The target is an addiction module component from Niabella.

Target sequence: MENNRNNERIVSLQLSNDEAIVLLEWLINFNQEEHSGLFEDQSEKRALWNLEALLEKNVTEILNPDYLEILAKARERLRDDA

Starting minibinder: SLKEIIEEAKYNLRWLEERYTKAIEDMEELAKEEGGRREKILENRDFIKKKLKKRSAAYRKFISDLEAQQ

All structures and outcomes here are computed predictions, with no affinity measured.

## Design 1: Y20L

What's the verdict on Y20L, in the binder's first helix?

Result: Neutral. Predicted binding is essentially unchanged. Tyrosine hydrogen-bonds to target E56 and rests against L63, while leucine's placement is too uncertain to explain the tie. The starting design remains the parent.

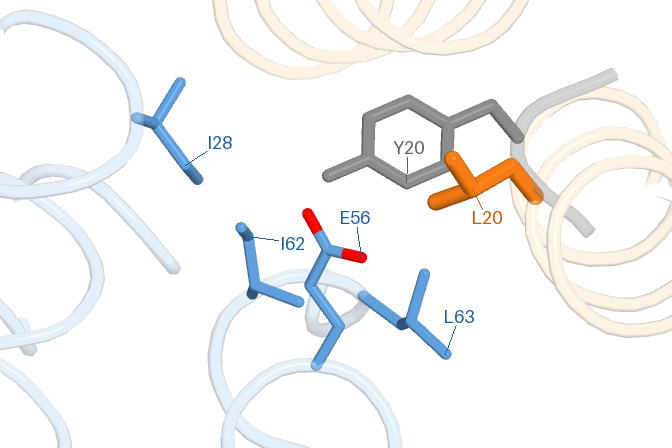
Y20L near target E56 and L63, with the old side chain gray, the new one orange and target residues blue. In every panel, a dashed line is a polar contact in that particular model; some don't hold up in repeat predictions, and the text doesn't count them.

## Design 2: K51Y

Does K51Y, in the second helix, push affinity up or down?

Result: Up, by prediction. Lysine's salt bridge to target E25 goes, but tyrosine keeps the I62 contact, adds I28 and hydrogen-bonds to E52 and E56. A ring with a hydroxyl plausibly suits this partly greasy, partly acidic patch. K51Y joins the parent.

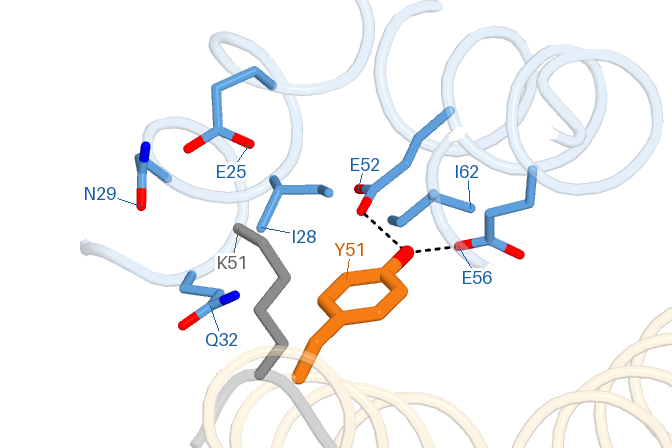
K51Y among target E25, I28, E52, E56 and I62.

## Design 3: F62Q

Would the F62Q variant, altered late in the second helix, bind more weakly than the parent, or more strongly?

Result: Much more strongly, as modelled. Phenylalanine only leans on target R46 and W49. Glutamine still lies against W49 and hydrogen-bonds to both, suggesting that its amide satisfies polar groups the ring cannot. F62Q is carried forward.

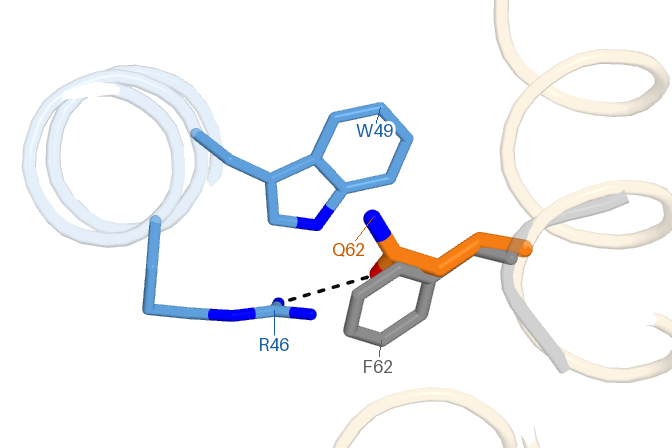
F62Q beside target R46 and W49.

## Design 4: M27H

True or false: with M27H in the first helix, the binder holds less tightly than the parent.

Result: True, it is predicted to bind less tightly. Methionine spans target L63, N64 and P65, whereas histidine reaches only P65. A flexible, nonpolar chain probably follows this stretch better. The parent keeps M27.

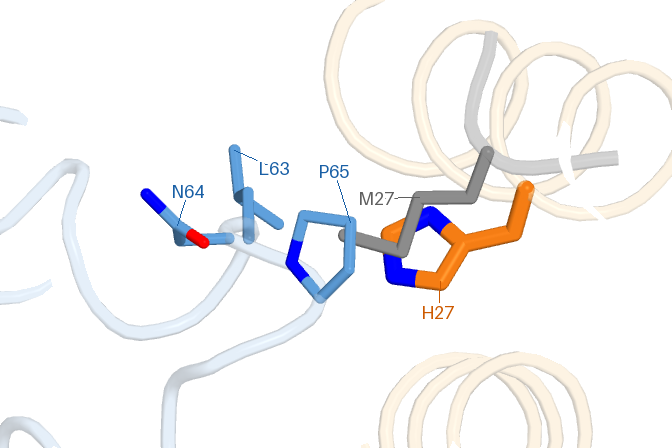
M27H beside target L63, N64 and P65.

## Design 5: W15Y

True or false: W15Y, in the first helix, would boost affinity.

Result: False; computed affinity stays level. Either ring lies against target K57, so the smaller one appears to do the same job. The parent is unchanged.

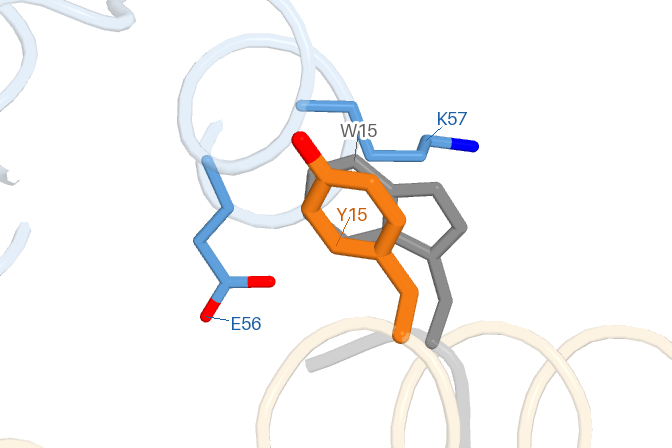
W15Y near target E56 and K57.

## Design 6: Y51K

Does the reversion Y51K disrupt association with the target?

Result: No, predicted association is about the same. Lysine gives up the hydrogen bonds to target E52 and E56 but recovers the E25 salt bridge. Tyrosine's earlier advantage may depend on the rest of the binder, which now carries Q62. The parent retains Y51.

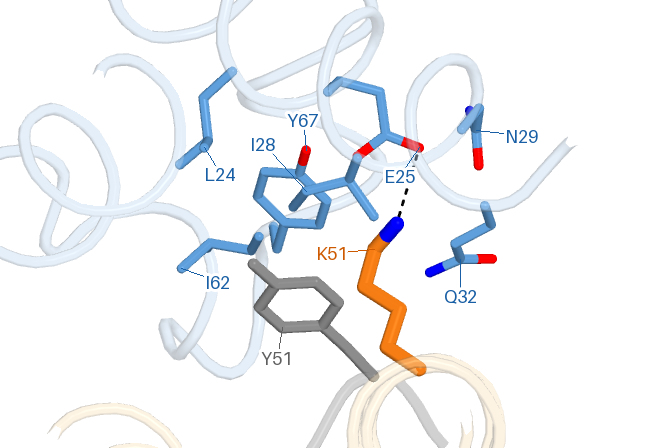
Y51K among target E25, I28 and I62.

## Design 7: Q62Y

What's the verdict on Q62Y?

Result: Unfavourable, with weaker predicted binding. Tyrosine touches target W49 but makes neither of glutamine's hydrogen bonds to R46 and W49. Both aromatic residues trail glutamine here, which points to the value of a well-placed amide. Q62 stays.

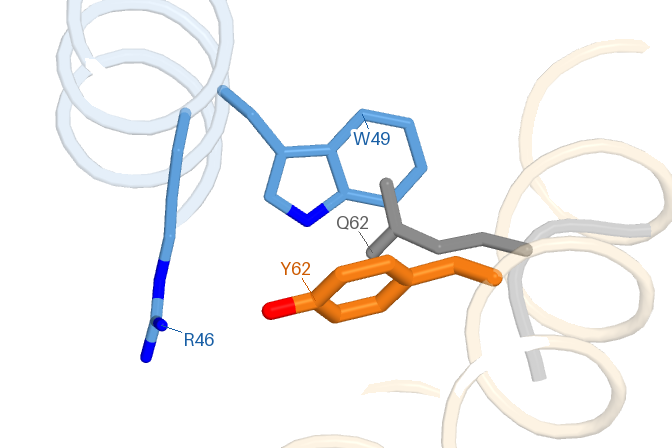
Q62Y beside target R46 and W49.

## Design 8: E43Y

Which way would you say E43Y, in the second helix, moves affinity?

Result: Down, in the model. Both side chains touch target L68, so the direct contacts explain little. Neighbouring binder N44 loses its hydrogen bond to the backbone of target Y67, which may contribute. The substitution is dropped.

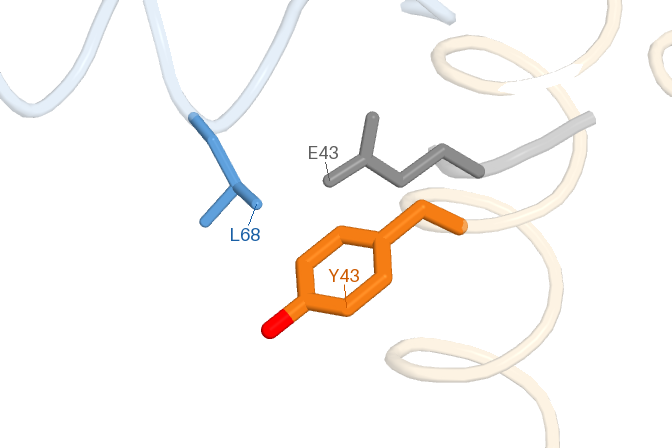
E43Y beside target L68.

## Design 9: N12Q

Would N12Q, in the first helix, make binding weaker or stronger than the parent's?

Result: Weaker, by prediction. Asparagine hydrogen-bonds to target K57, which glutamine only grazes. The amide is the same, but one extra carbon seems to carry it out of position. N12 stays.

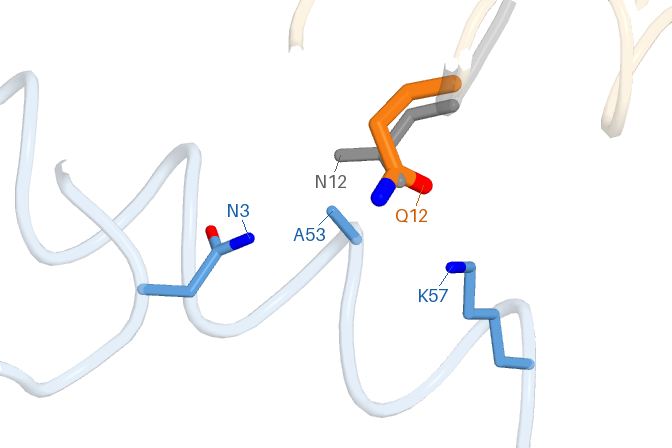
N12Q near target A53 and K57.

## Design 10: N44I

True or false: the second-helix variant N44I binds less tightly than the parent.

Result: True, and the predicted loss is large. Asparagine hydrogen-bonds to the target backbone at P65, Y67 and L68. Isoleucine still touches P65 and L68, but its side chain cannot form those bonds, which likely anchor the binder here. The parent keeps N44.

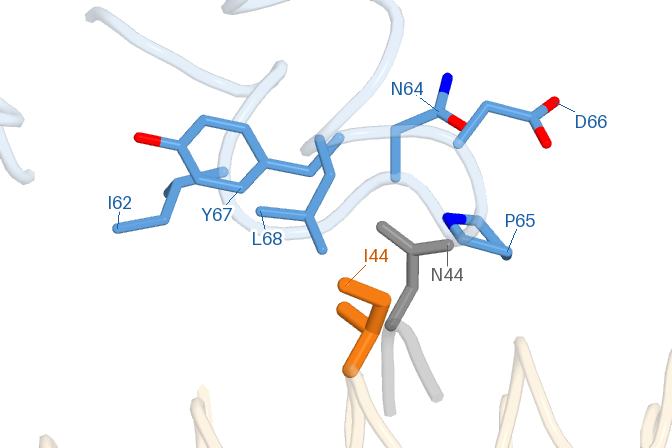
N44I among target P65, D66, Y67 and L68.

## Design 11: Y59M

True or false: Y59M, in the second helix, would raise affinity.

Result: False; predicted affinity falls sharply. Tyrosine sits against target W49 and E56 and hydrogen-bonds to the latter. Methionine makes no lasting contact, presumably for want of the ring and its hydroxyl. Y59 stays.

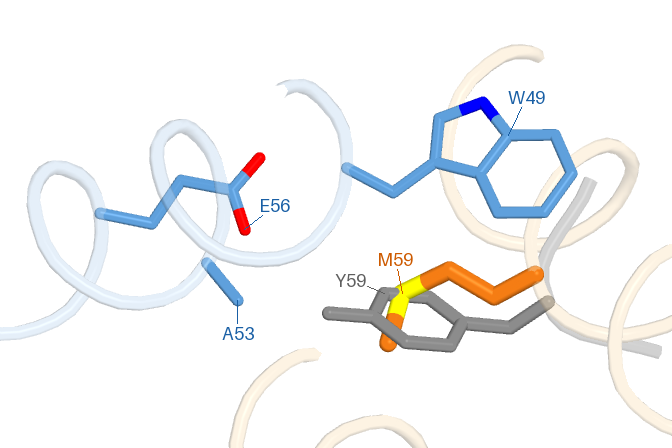
Y59M near target W49, A53 and E56.

## Design 12: N12I

Does N12I disrupt association with the target?

Result: Yes, modelled association is severely disrupted. Isoleucine loses the hydrogen bond to target K57 and merely brushes A53. Both replacements for binder N12 forfeit that bond, suggesting that length and polarity each matter. The parent is unchanged.

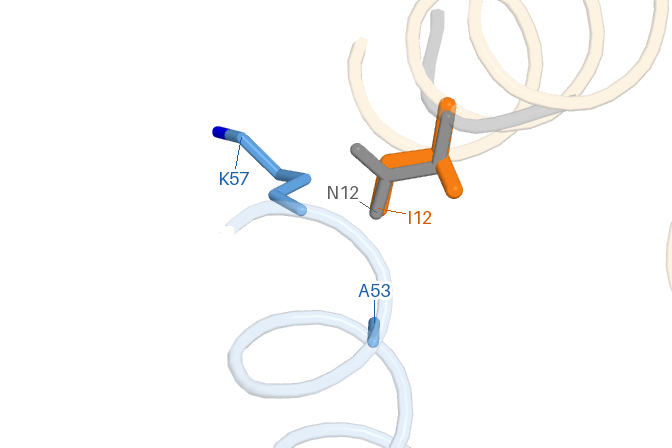
N12I near target A53 and K57.

## Design 13: R55V

What's the verdict on R55V, in the second helix?

Result: Unfavourable; binding is expected to weaken. Arginine forms salt bridges with target E52 and E56 and hydrogen-bonds to the W49 backbone. Short, uncharged valine touches only target I28, apparently a poor exchange at this acidic patch. R55 stays.

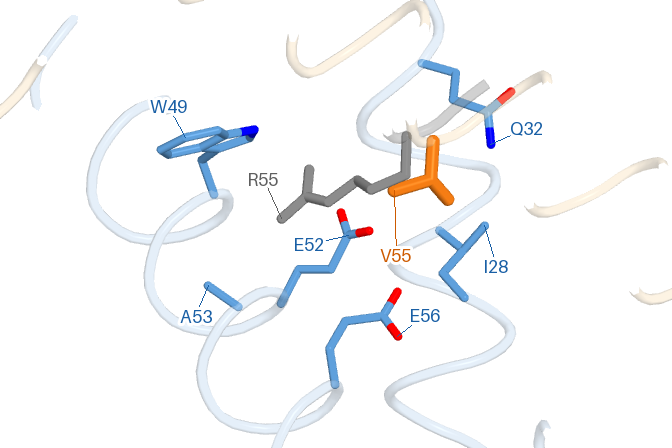
R55V among target I28, W49, E52 and E56.

## Design 14: F47Y

In your opinion, does F47Y, in the second helix, push affinity up or down?

Result: Up, as computed. The ring stays against target Y67 and L68, loses its contact with I62 and gains a hydrogen bond to E25. The added hydroxyl probably earns the improvement by engaging that carboxylate. F47Y joins the parent.

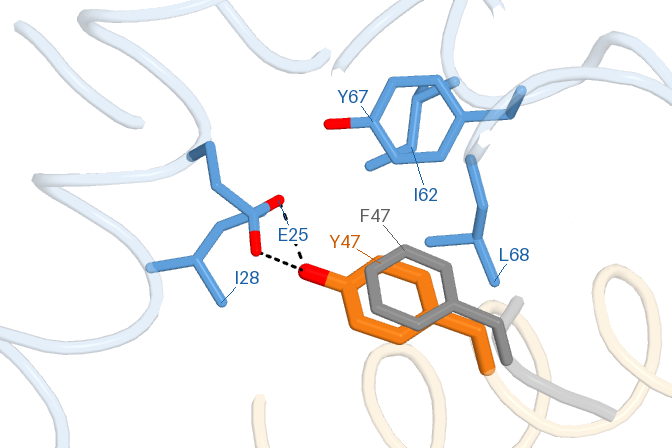
F47Y among target E25, I62, Y67 and L68.

## Design 15: M27H

With Y47 now in the parent, would M27H make binding weaker or stronger?

Result: Weaker again, by prediction. Histidine keeps only target P65, giving up methionine's contacts with L63 and N64. The repeat supports a preference for a long nonpolar chain, and M27 stays.

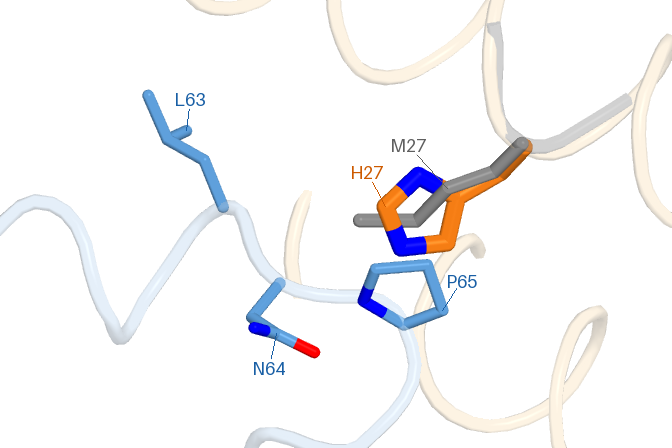
M27H near target L63, N64 and P65.

## Design 16: R19V

True or false: the first-helix variant R19V binds less tightly than the parent.

Result: True, modelled binding is looser. Arginine lies against target L63, which valine scarcely reaches. Length seems to count for more than greasiness here. The parent keeps R19.

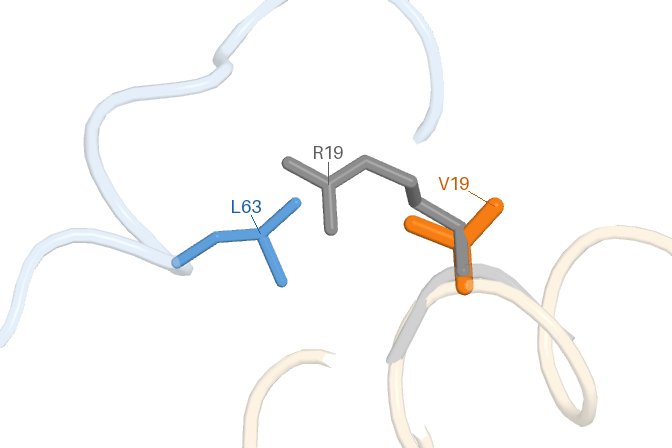
R19V beside target L63.

## Design 17: E4K

True or false: E4K, early in the first helix, would boost affinity.

Result: False; predicted affinity stays level. Reversing the charge removes a salt bridge to target R5 and leaves only a glancing contact with target E8, so that bridge appears to contribute little. E4 stays.

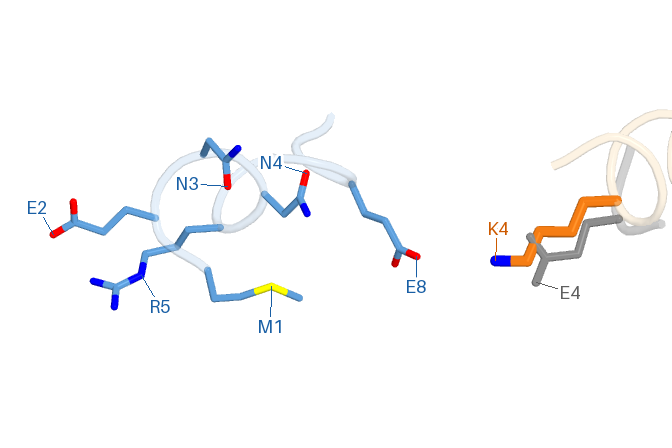
E4K near target R5 and E8.

## Design 18: W15Q

Does W15Q disrupt association with the target?

Result: No, computed association is essentially unaffected. Tryptophan covers target E56 and K57, while glutamine finds no steady partner, and binder N12 loses its bond to K57. However, binder R19 gains a salt bridge to target E56, which may compensate. W15 stays.

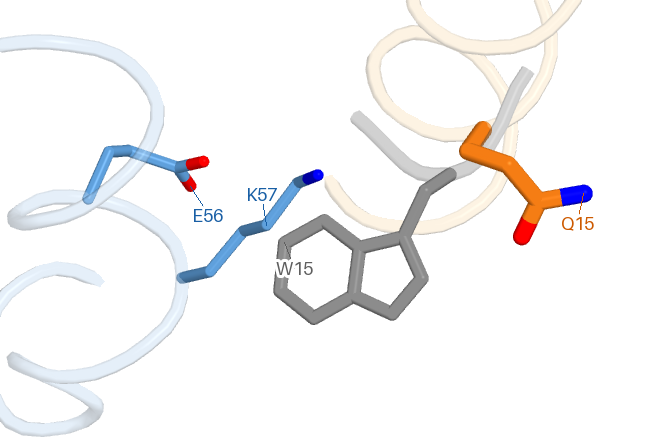
W15Q near target E56 and K57.

## What this target wants

The best design carries K51Y, F62Q and F47Y. It is predicted to bind far better than the start, with a confidently modelled interface.

Final sequence: SLKEIIEEAKYNLRWLEERYTKAIEDMEELAKEEGGRREKILENRDYIKKYLKKRSAAYRKQISDLEAQQ

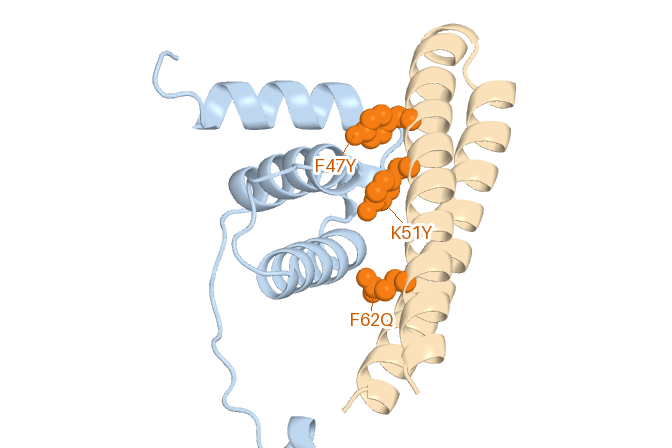
The whole final complex, with the target pale blue, the binder pale orange and side chains that differ from the start as orange spheres.

The predictions favour second-helix side chains that both pack and hydrogen-bond. Binder N44 holds the target backbone around P65 to L68, and binder Q62 engages target R46 and W49. The target's acidic E25, E52 and E56 are met by binder Y47, R55 and Y59. Binder position 51 accepts tyrosine or lysine when tested alongside Q62.

On the first helix, they favour a short amide at position 12 for target K57, a long side chain at 19 for target L63, and methionine at 27 for target L63 to P65. Binder positions 4, 15 and 20 tolerate the substitutions tried.

They argue against trading the binder's hydrogen-bonding groups at 12, 44, 55 or 59 for nonpolar ones, lengthening the amide at 12, shortening 19, or placing a ring at 27, 43 or 62.